The target is a lipocalin-like domain-containing protein: MKKSIIFCALLVLFCSCSNDNIKAVTTDYQGKWELYQMSGNIPNGETTGAAMEWQEYYFFNTDGSFTKSRTRNGTKTEISGTYIITKIQEESFLELTYKTNSELIGSCYGNNKEELTILPNSVLSSSWKNCDGPGLEYKKTN

The starting binder is an antibody Fv: VH: QVQLVQSGAEVKKPGSSVKVSCKVSGGSVIKFTVNWVRQAPGQGLEWMGRIVVILGLANYAQKFQGRVTITADESTSTAYMELSSLRSEDTAVYYCARLAGEGELGIWGQGTMVTVSS VL: DIQMTQSPSSLSASVGDRVTITCQASQDVFSLLNWYQHKPGKAPNLLISDASRLQTGVPSRFSGSGSGTHFTFTISSLQPEDIATYYCQHSLNSAPITFGQGTKLEIK

Co-folded model of the target and the binder:
Amino acid sequence: MKKSIIFCALLVLFCSCSNDNIKAVTTDYQGKWELYQMSGNIPNGETTGAAMEWQEYYFFNTDGSFTKSRTRNGTKTEISGTYIITKIQEESFLELTYKTNSELIGSCYGNNKEELTILPNSVLSSSWKNCDGPGLEYKKTN
Amino acid sequence: QVQLVQSGAEVKKPGSSVKVSCKVSGGSVIKFTVNWVRQAPGQGLEWMGRIVVILGLANYAQKFQGRVTITADESTSTAYMELSSLRSEDTAVYYCARLAGEGELGIWGQGTMVTVSS
Amino acid sequence: DIQMTQSPSSLSASVGDRVTITCQASQDVFSLLNWYQHKPGKAPNLLISDASRLQTGVPSRFSGSGSGTHFTFTISSLQPEDIATYYCQHSLNSAPITFGQGTKLEIK
């Protein structure tokens, strides 16, 4: 039973070629990704842990949905949306689309979209720093 | 120290185009979002658009959509704003800027006077 | 687009007066609002970010407050060098940037 389930799951991934982007996104990035380092939001240097101005995480689901949660000054704010993987030249990105407007959106597009660069060693880096936002780095903590 | 240095004043005829340059000195334009803001005589500040240089992504205010083009050249570390079909109402000082945001300091160019007259 | 409406459009005050300018956003901008000082012949100068964060080197007589759609900018004791036009600007990343129409401040 378990061998057949594992084998069928791998075959389902191959057999679902028409949805390769969605399957790859839901398989590779599913889980909780916590902000571990901020930069550029305080003069001089990086902050980590409790020293960061806020605490934050993404939770990516296998169905291509996600939740973003930020705790700042004791207030927790959450918002959700959908995500896909895109590739531009040799770099891969998670592209997030939010359902509603929110202060949590670090958009360089001027819209309800956000981008996370996929870096080596299981790190996601916000592109918000490229349009005058803070540097935000995330690691998986599941 | 990063500075934004703009091209000089221009006098233009109605119906023509103007292209203002904004050179990033002491840093690299690819690390910047370059915004363009203008002020006509007796008027307030007006955001025209921006380019997120690393993404090659330009966004424009609805008022200028179709008349403004914002670009960047990484090799010369320079951003450009081109405004076409000029009218007398386009007479203004044009600024390029890295606007202040979370964790980033604002930096403004010195301004470029564009005069549109027959 | 998010419209930013300042009040008043102009005002005259004496040196030493307390000056208050308001800014109303047509949509919730949370705390993402900046205040600029603009003097003739110079580039705009950022005074306050994120509704209330005073920028480095800006005198403490300048302050800001508010959230959501209603914001206030205050000069606690007007100085001669504060003669300028003041602008609010939202910095909500999911919408095009807009400025208020400006408030021209003059000395009586």

The site is mostly loops, including target G40 to I42, E53 and W54, N101 to E103, S107 to G110 and C131 to P134. Strands contribute M38 and R72, and W128 to N130 are helical. Binder residues carry H: for heavy or L: for light, numbered sequentially along each chain, while target residues have no prefix. Every structure and binding effect here is computed, and none is measured. The baseline is the best design so far.

Should H:E104→Y, in CDR-H3, be considered a downgrade or an upgrade?

Result: A predicted downgrade. The glutamate only grazes G40 and D132. With tyrosine the complex cannot be modelled reliably, so the contacts offer no explanation.

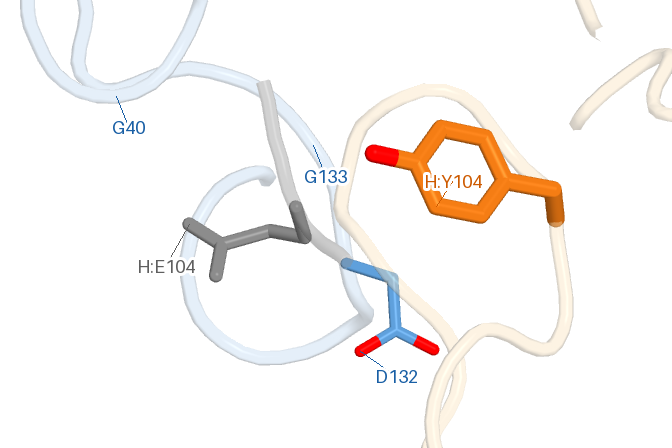
H:E104→Y is laid onto the earlier pose near G40, D132 and G133, with the old side chain gray, the new one orange and target residues blue. Dashes in these pictures mark polar contacts in a single prediction; the text counts only contacts that most of the models share.

Quick check on L:A95→H, in CDR-L3: gain, loss, or wash?

Result: A predicted loss. Alanine brushes G110, and histidine leaves the binder's placement uncertain. There may be little room for a ring here.

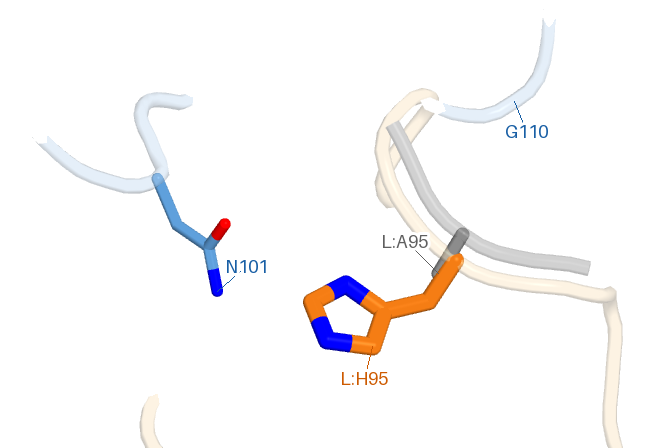
L:A95→H is shown with N101 and G110.

Does H:T33→A, in CDR-H1, favour or disfavour binding?

Result: It favours predicted binding and becomes the baseline. Alanine keeps threonine's contact with C131 and adds a backbone hydrogen bond to D132, while L:S94 reaches N112. The smaller side chain probably lets the main chain approach.

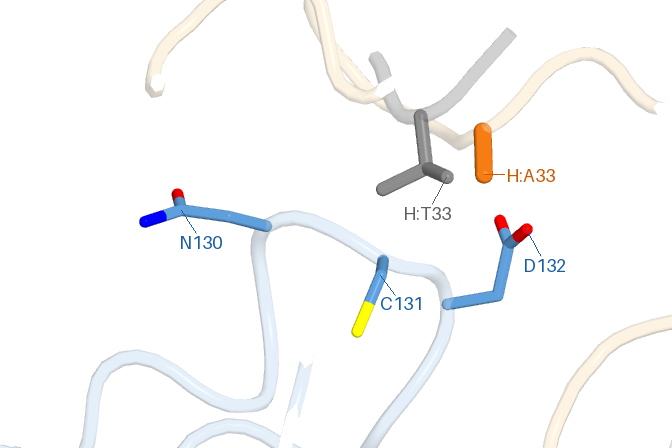
H:T33→A is shown with N130, C131 and D132.

Would H:A33→I, H:L55→W, H:G101→V and L:F30→N together be an upgrade or a downgrade?

Result: A large predicted downgrade, with no dependable model of the complex. The changes put bulk beside C131 and Y109, replace a flexible CDR-H3 glycine and remove the ring lying along N101 to E103. Any could be responsible.

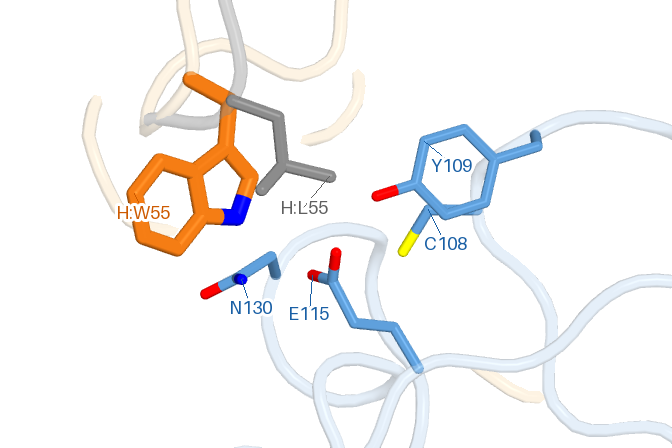
H:L55→W is laid onto the earlier pose near C108, Y109, E115 and N130.

How about H:G101→Y, H:E102→W, H:E104→Y and H:L105→S, all in CDR-H3: gain, loss, or wash?

Result: A predicted gain, and all four are carried forward. H:W102 gives up glutamate's salt bridge with R72, but rests against M38 and P134 and hydrogen-bonds to E53. H:Y101 and H:Y104 reach D132 and I42 from previously idle positions, while H:S105 stays clear of the target. L:D50 now pairs with R72, and L:R53 with E53.

Broad rings plausibly suit this partly nonpolar surface, though no single change can take the credit. Notice that H:E104→Y fared worse alone, so its context seems to matter.

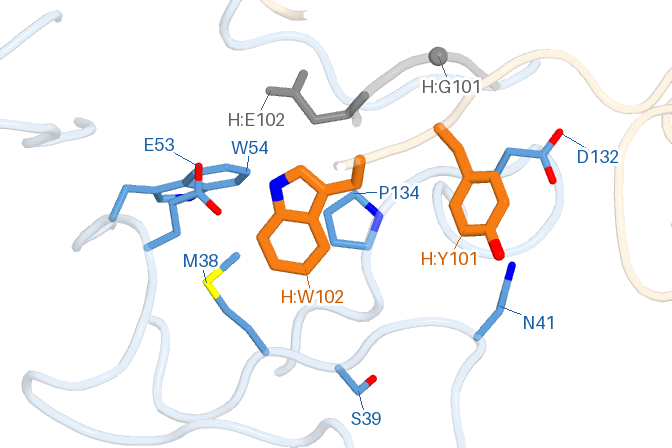
H:E102→W and H:G101→Y are shown near M38, E53, W54, D132 and P134, with the old binder laid onto the new pose.

Is H:L55→K, in CDR-H2, for or against binding?

Result: Neither, by prediction, so the baseline stays. Lysine trades leucine's contacts with C108 and N130 for a salt bridge with E115. H:W102 gains W54, but H:A33 loses its bond to D132. The gains and losses may simply cancel.

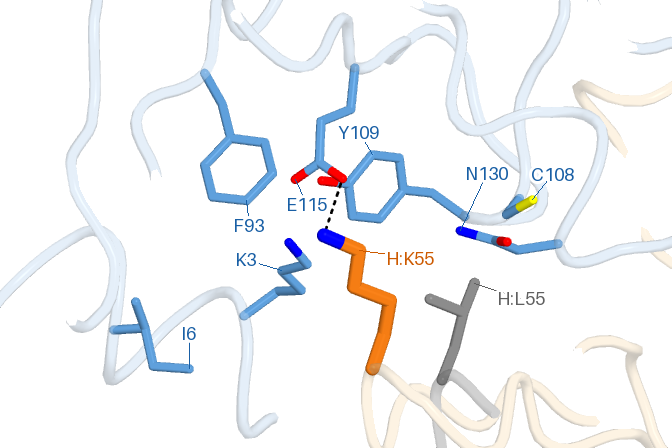
H:L55→K is shown with C108, Y109, E115 and N130.

Should we count H:Y101→R with L:F30→H as a downgrade or an upgrade?

Result: A predicted downgrade. Arginine might seem a natural partner for D132, yet it forms no salt bridge and only skims the residue that tyrosine leaned on. Histidine keeps S102 and E103 but loses N101. Either loss could matter.

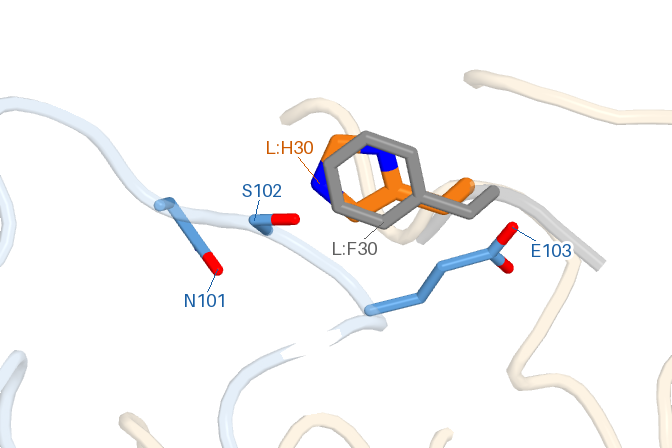
L:F30→H is shown with N101, S102 and E103.

Now L:S94→Y, in CDR-L3: gain, loss, or wash?

Result: A predicted wash, and serine stays. Tyrosine spreads over N101, S102, I105 and N111 but gives up serine's hydrogen bond to N101. L:F30 also loses N101, and L:D50 its salt bridge with R72, which perhaps offsets the added surface.

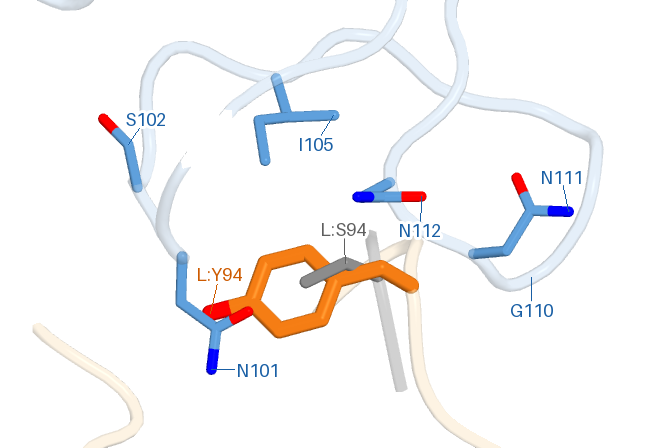
L:S94→Y is shown with N101, S102, I105 and N111.

Do H:G56→Q and L:F30→L together favour or disfavour binding?

Result: They strongly disfavour predicted binding, and no trustworthy arrangement emerges. The CDR-H2 glycine has no lasting contact but may permit a backbone turn, while leucine lacks the flat face that L:F30 offers N101 to E103. We cannot separate these possibilities.

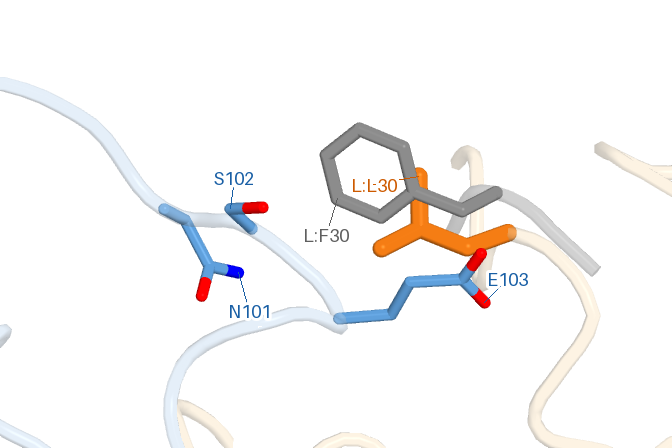
L:F30→L is shown with N101, S102 and E103.

Is H:A33→G with H:L55→I an upgrade or a downgrade?

Result: A predicted downgrade. Glycine loses alanine's fit against C131 and its bond to D132. Isoleucine meets Y109 instead of C108 and N130, and H:R50 loses its hydrogen bond to the C108 backbone. Alanine's methyl may be useful, though the second change clouds that inference.

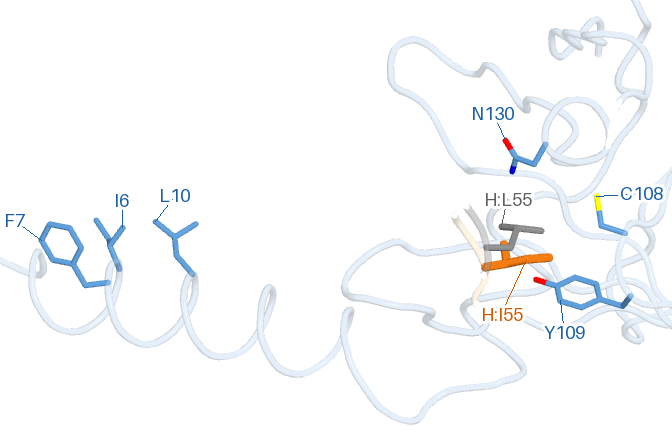
H:L55→I is shown with C108, Y109 and N130.

And L:F30→V alone, in CDR-L1: gain, loss, or wash?

Result: A large predicted loss. Phenylalanine spans N101, S102 and E103, whereas valine reaches only E103. New H:Y101 contacts with W128, G133 and P134 do not compensate. This isolated change suggests that the ring's coverage matters, in keeping with the earlier replacements here.

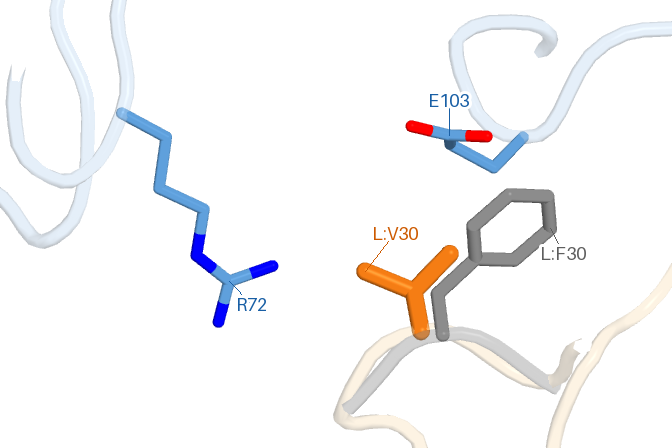
L:F30→V is shown near R72 and E103, with the old binder laid onto the new pose.

What do H:I54→Y, H:R98→E, H:Y101→P and L:L32→P do for binding?

Result: They strongly disfavour it in the prediction. H:Y54 still meets N130, but H:E98 replaces a salt bridge to D132 with a nearby like charge. The prolines weaken contact with D132 and abandon E103. Repulsion and altered loop shapes are both plausible causes.

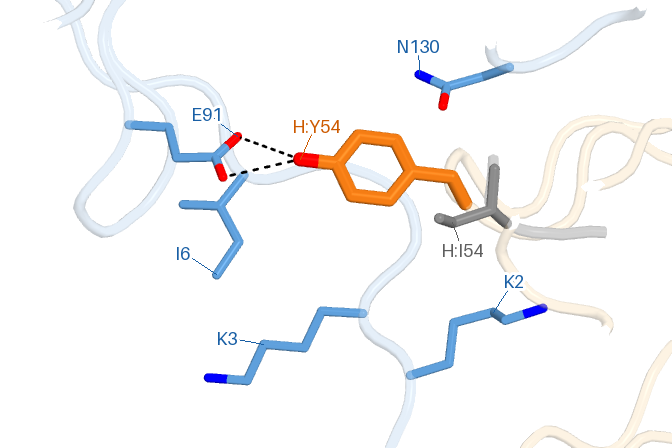
H:I54→Y is shown with K2, K3, I6, E91 and N130.

Should L:L32→V with L:S94→R be considered a downgrade or an upgrade?

Result: A predicted downgrade. The shorter valine hardly reaches E103. Arginine keeps the hydrogen bond to N101 and meets I105 instead of N111, but neighbouring L:N93 loses W128 and its bond to the I105 backbone. Either light-chain loop may be fitting less well.

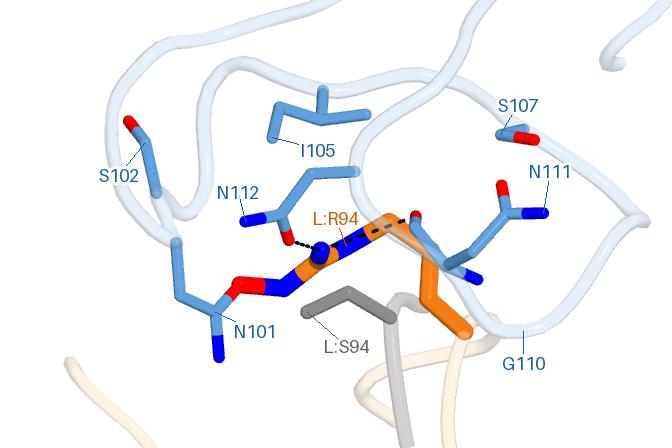
L:S94→R is shown with N101, I105, S107 and N111.

Quick check on L:S31→R with L:S94→L: gain, loss, or wash?

Result: A predicted loss. Arginine, like serine, only brushes E103 and forms no salt bridge. Leucine touches N101 and N111, but its side chain cannot hydrogen-bond, and L:N93 loses W128. The pair appears to give up contacts for little return.

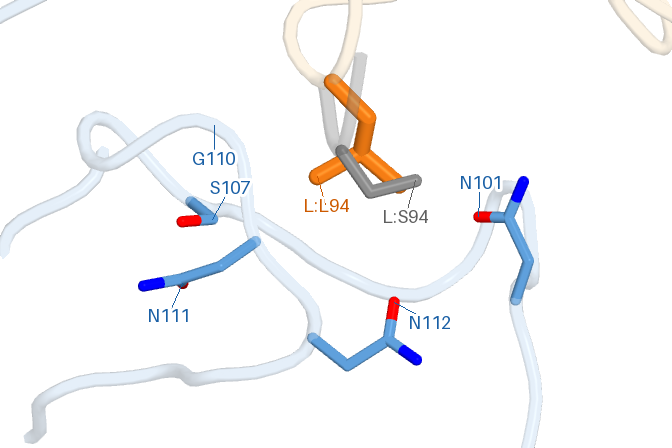
L:S94→L is shown with N101, G110 and N111.

Do H:V52→I, H:L57→F, H:R98→H and H:Y104→I favour or disfavour binding?

Result: They disfavour predicted binding. H:I52 adds C108, H:F57 stays against Y109, and H:I104 meets N41 instead of I42. Histidine drops arginine's salt bridge with D132, and H:A33 loses its bond there too. Leaving that carboxylate short of partners may outweigh the extra packing.

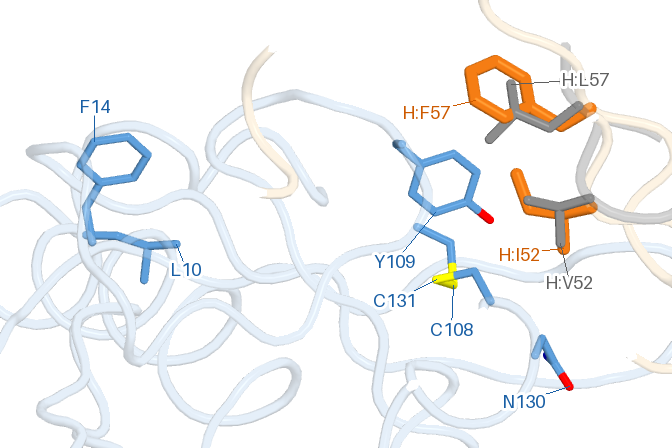
H:V52→I and H:L57→F are shown with C108, Y109, N130 and C131.

Would H:R50→V, H:R98→T, H:Y101→F and L:S31→T amount to an upgrade or a downgrade?

Result: A large predicted downgrade, with the binder repositioned. H:F101 lies against W128, G133 and P134 and makes a main-chain hydrogen bond with D132, while L:T31 remains marginal at E103. Removing the arginines costs the bond to C108 and the salt bridge with D132, a plausible but unisolated cause.

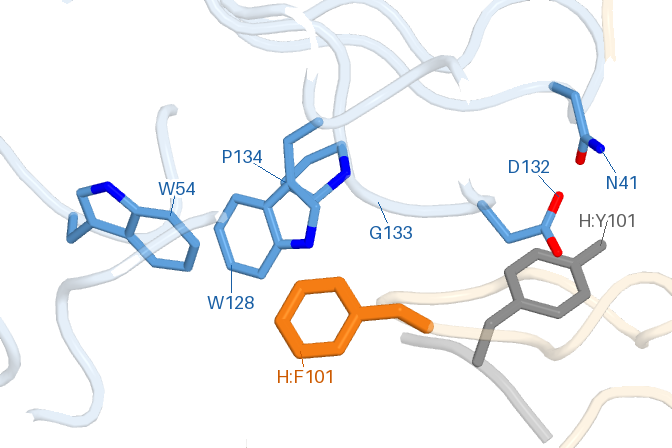
H:Y101→F is shown with W128, D132, G133 and P134.

What about H:A100→G, in CDR-H3, with L:I97→R, in CDR-L3: gain, loss, or wash?

Result: A predicted gain, and both are kept. Neither original residue engages the target, nor does the glycine, but L:R97 forms a salt bridge with D132. The binder settles differently: H:R50 trades its C108 bond for a salt bridge with D132, H:N35 hydrogen-bonds to D132, and H:R98 moves off it. The H:A33 backbone now bonds to N130 instead. Surrounding the carboxylate probably helps, and glycine may ease the rearrangement, but neither change is tested alone.

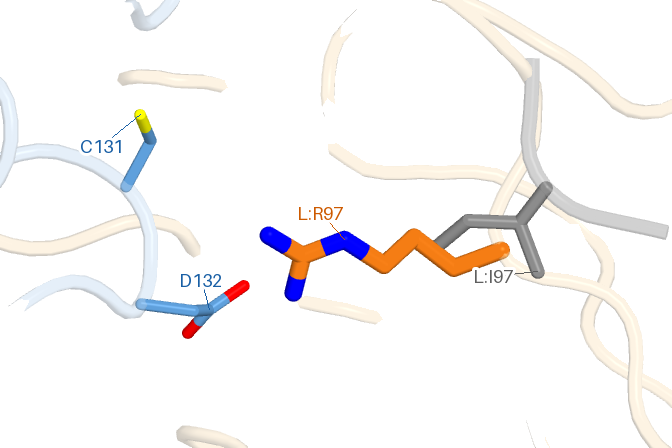
L:I97→R is shown with C131 and D132.

This last design is the best overall, with a confidently modelled interface and far better predicted binding than the start. It carries H:T33→A, H:A100→G, H:G101→Y, H:E102→W, H:E104→Y, H:L105→S and L:I97→R.

Its sequence is: VH: QVQLVQSGAEVKKPGSSVKVSCKVSGGSVIKFAVNWVRQAPGQGLEWMGRIVVILGLANYAQKFQGRVTITADESTSTAYMELSSLRSEDTAVYYCARLGYWGYSGIWGQGTMVTVSS VL: DIQMTQSPSSLSASVGDRVTITCQASQDVFSLLNWYQHKPGKAPNLLISDASRLQTGVPSRFSGSGSGTHFTFTISSLQPEDIATYYCQHSLNSAPRTFGQGTKLEIK

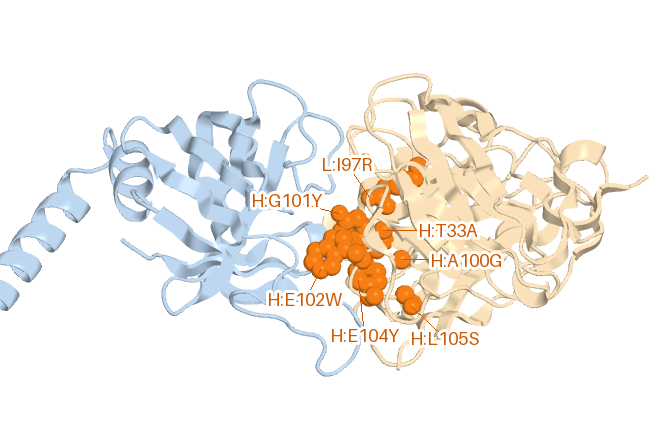
The whole final complex is shown, target pale blue and binder pale orange, with side chains that differ from the start as orange spheres.

So what does this target want? The predictions favour positive charges and hydrogen-bond donors around D132, supplied by H:R50, L:R97, H:N35 and the H:L99 backbone. They favour a small alanine at H:33 against C131, with aliphatic H:V52, H:I54 and H:L55 covering C108, Y109, N130 and C131.

They also favour an aromatic CDR-H3, taken as a set: H:Y101 at G133 and P134, H:W102 at M38, E53, W54 and P134, and H:Y104 along G40 to I42. On the light chain, they favour phenylalanine at L:30 across N101 to E103, leucine at L:32 beside E103, and L:D50 and L:R53 opposite R72 and E53.

The predictions argue against shrinking L:F30 or putting histidine at L:95 and, less cleanly, against stripping positive charge from around D132 or adding prolines at contact positions. An extra salt bridge or a larger side chain brings no assured predicted gain when existing contacts are lost in exchange.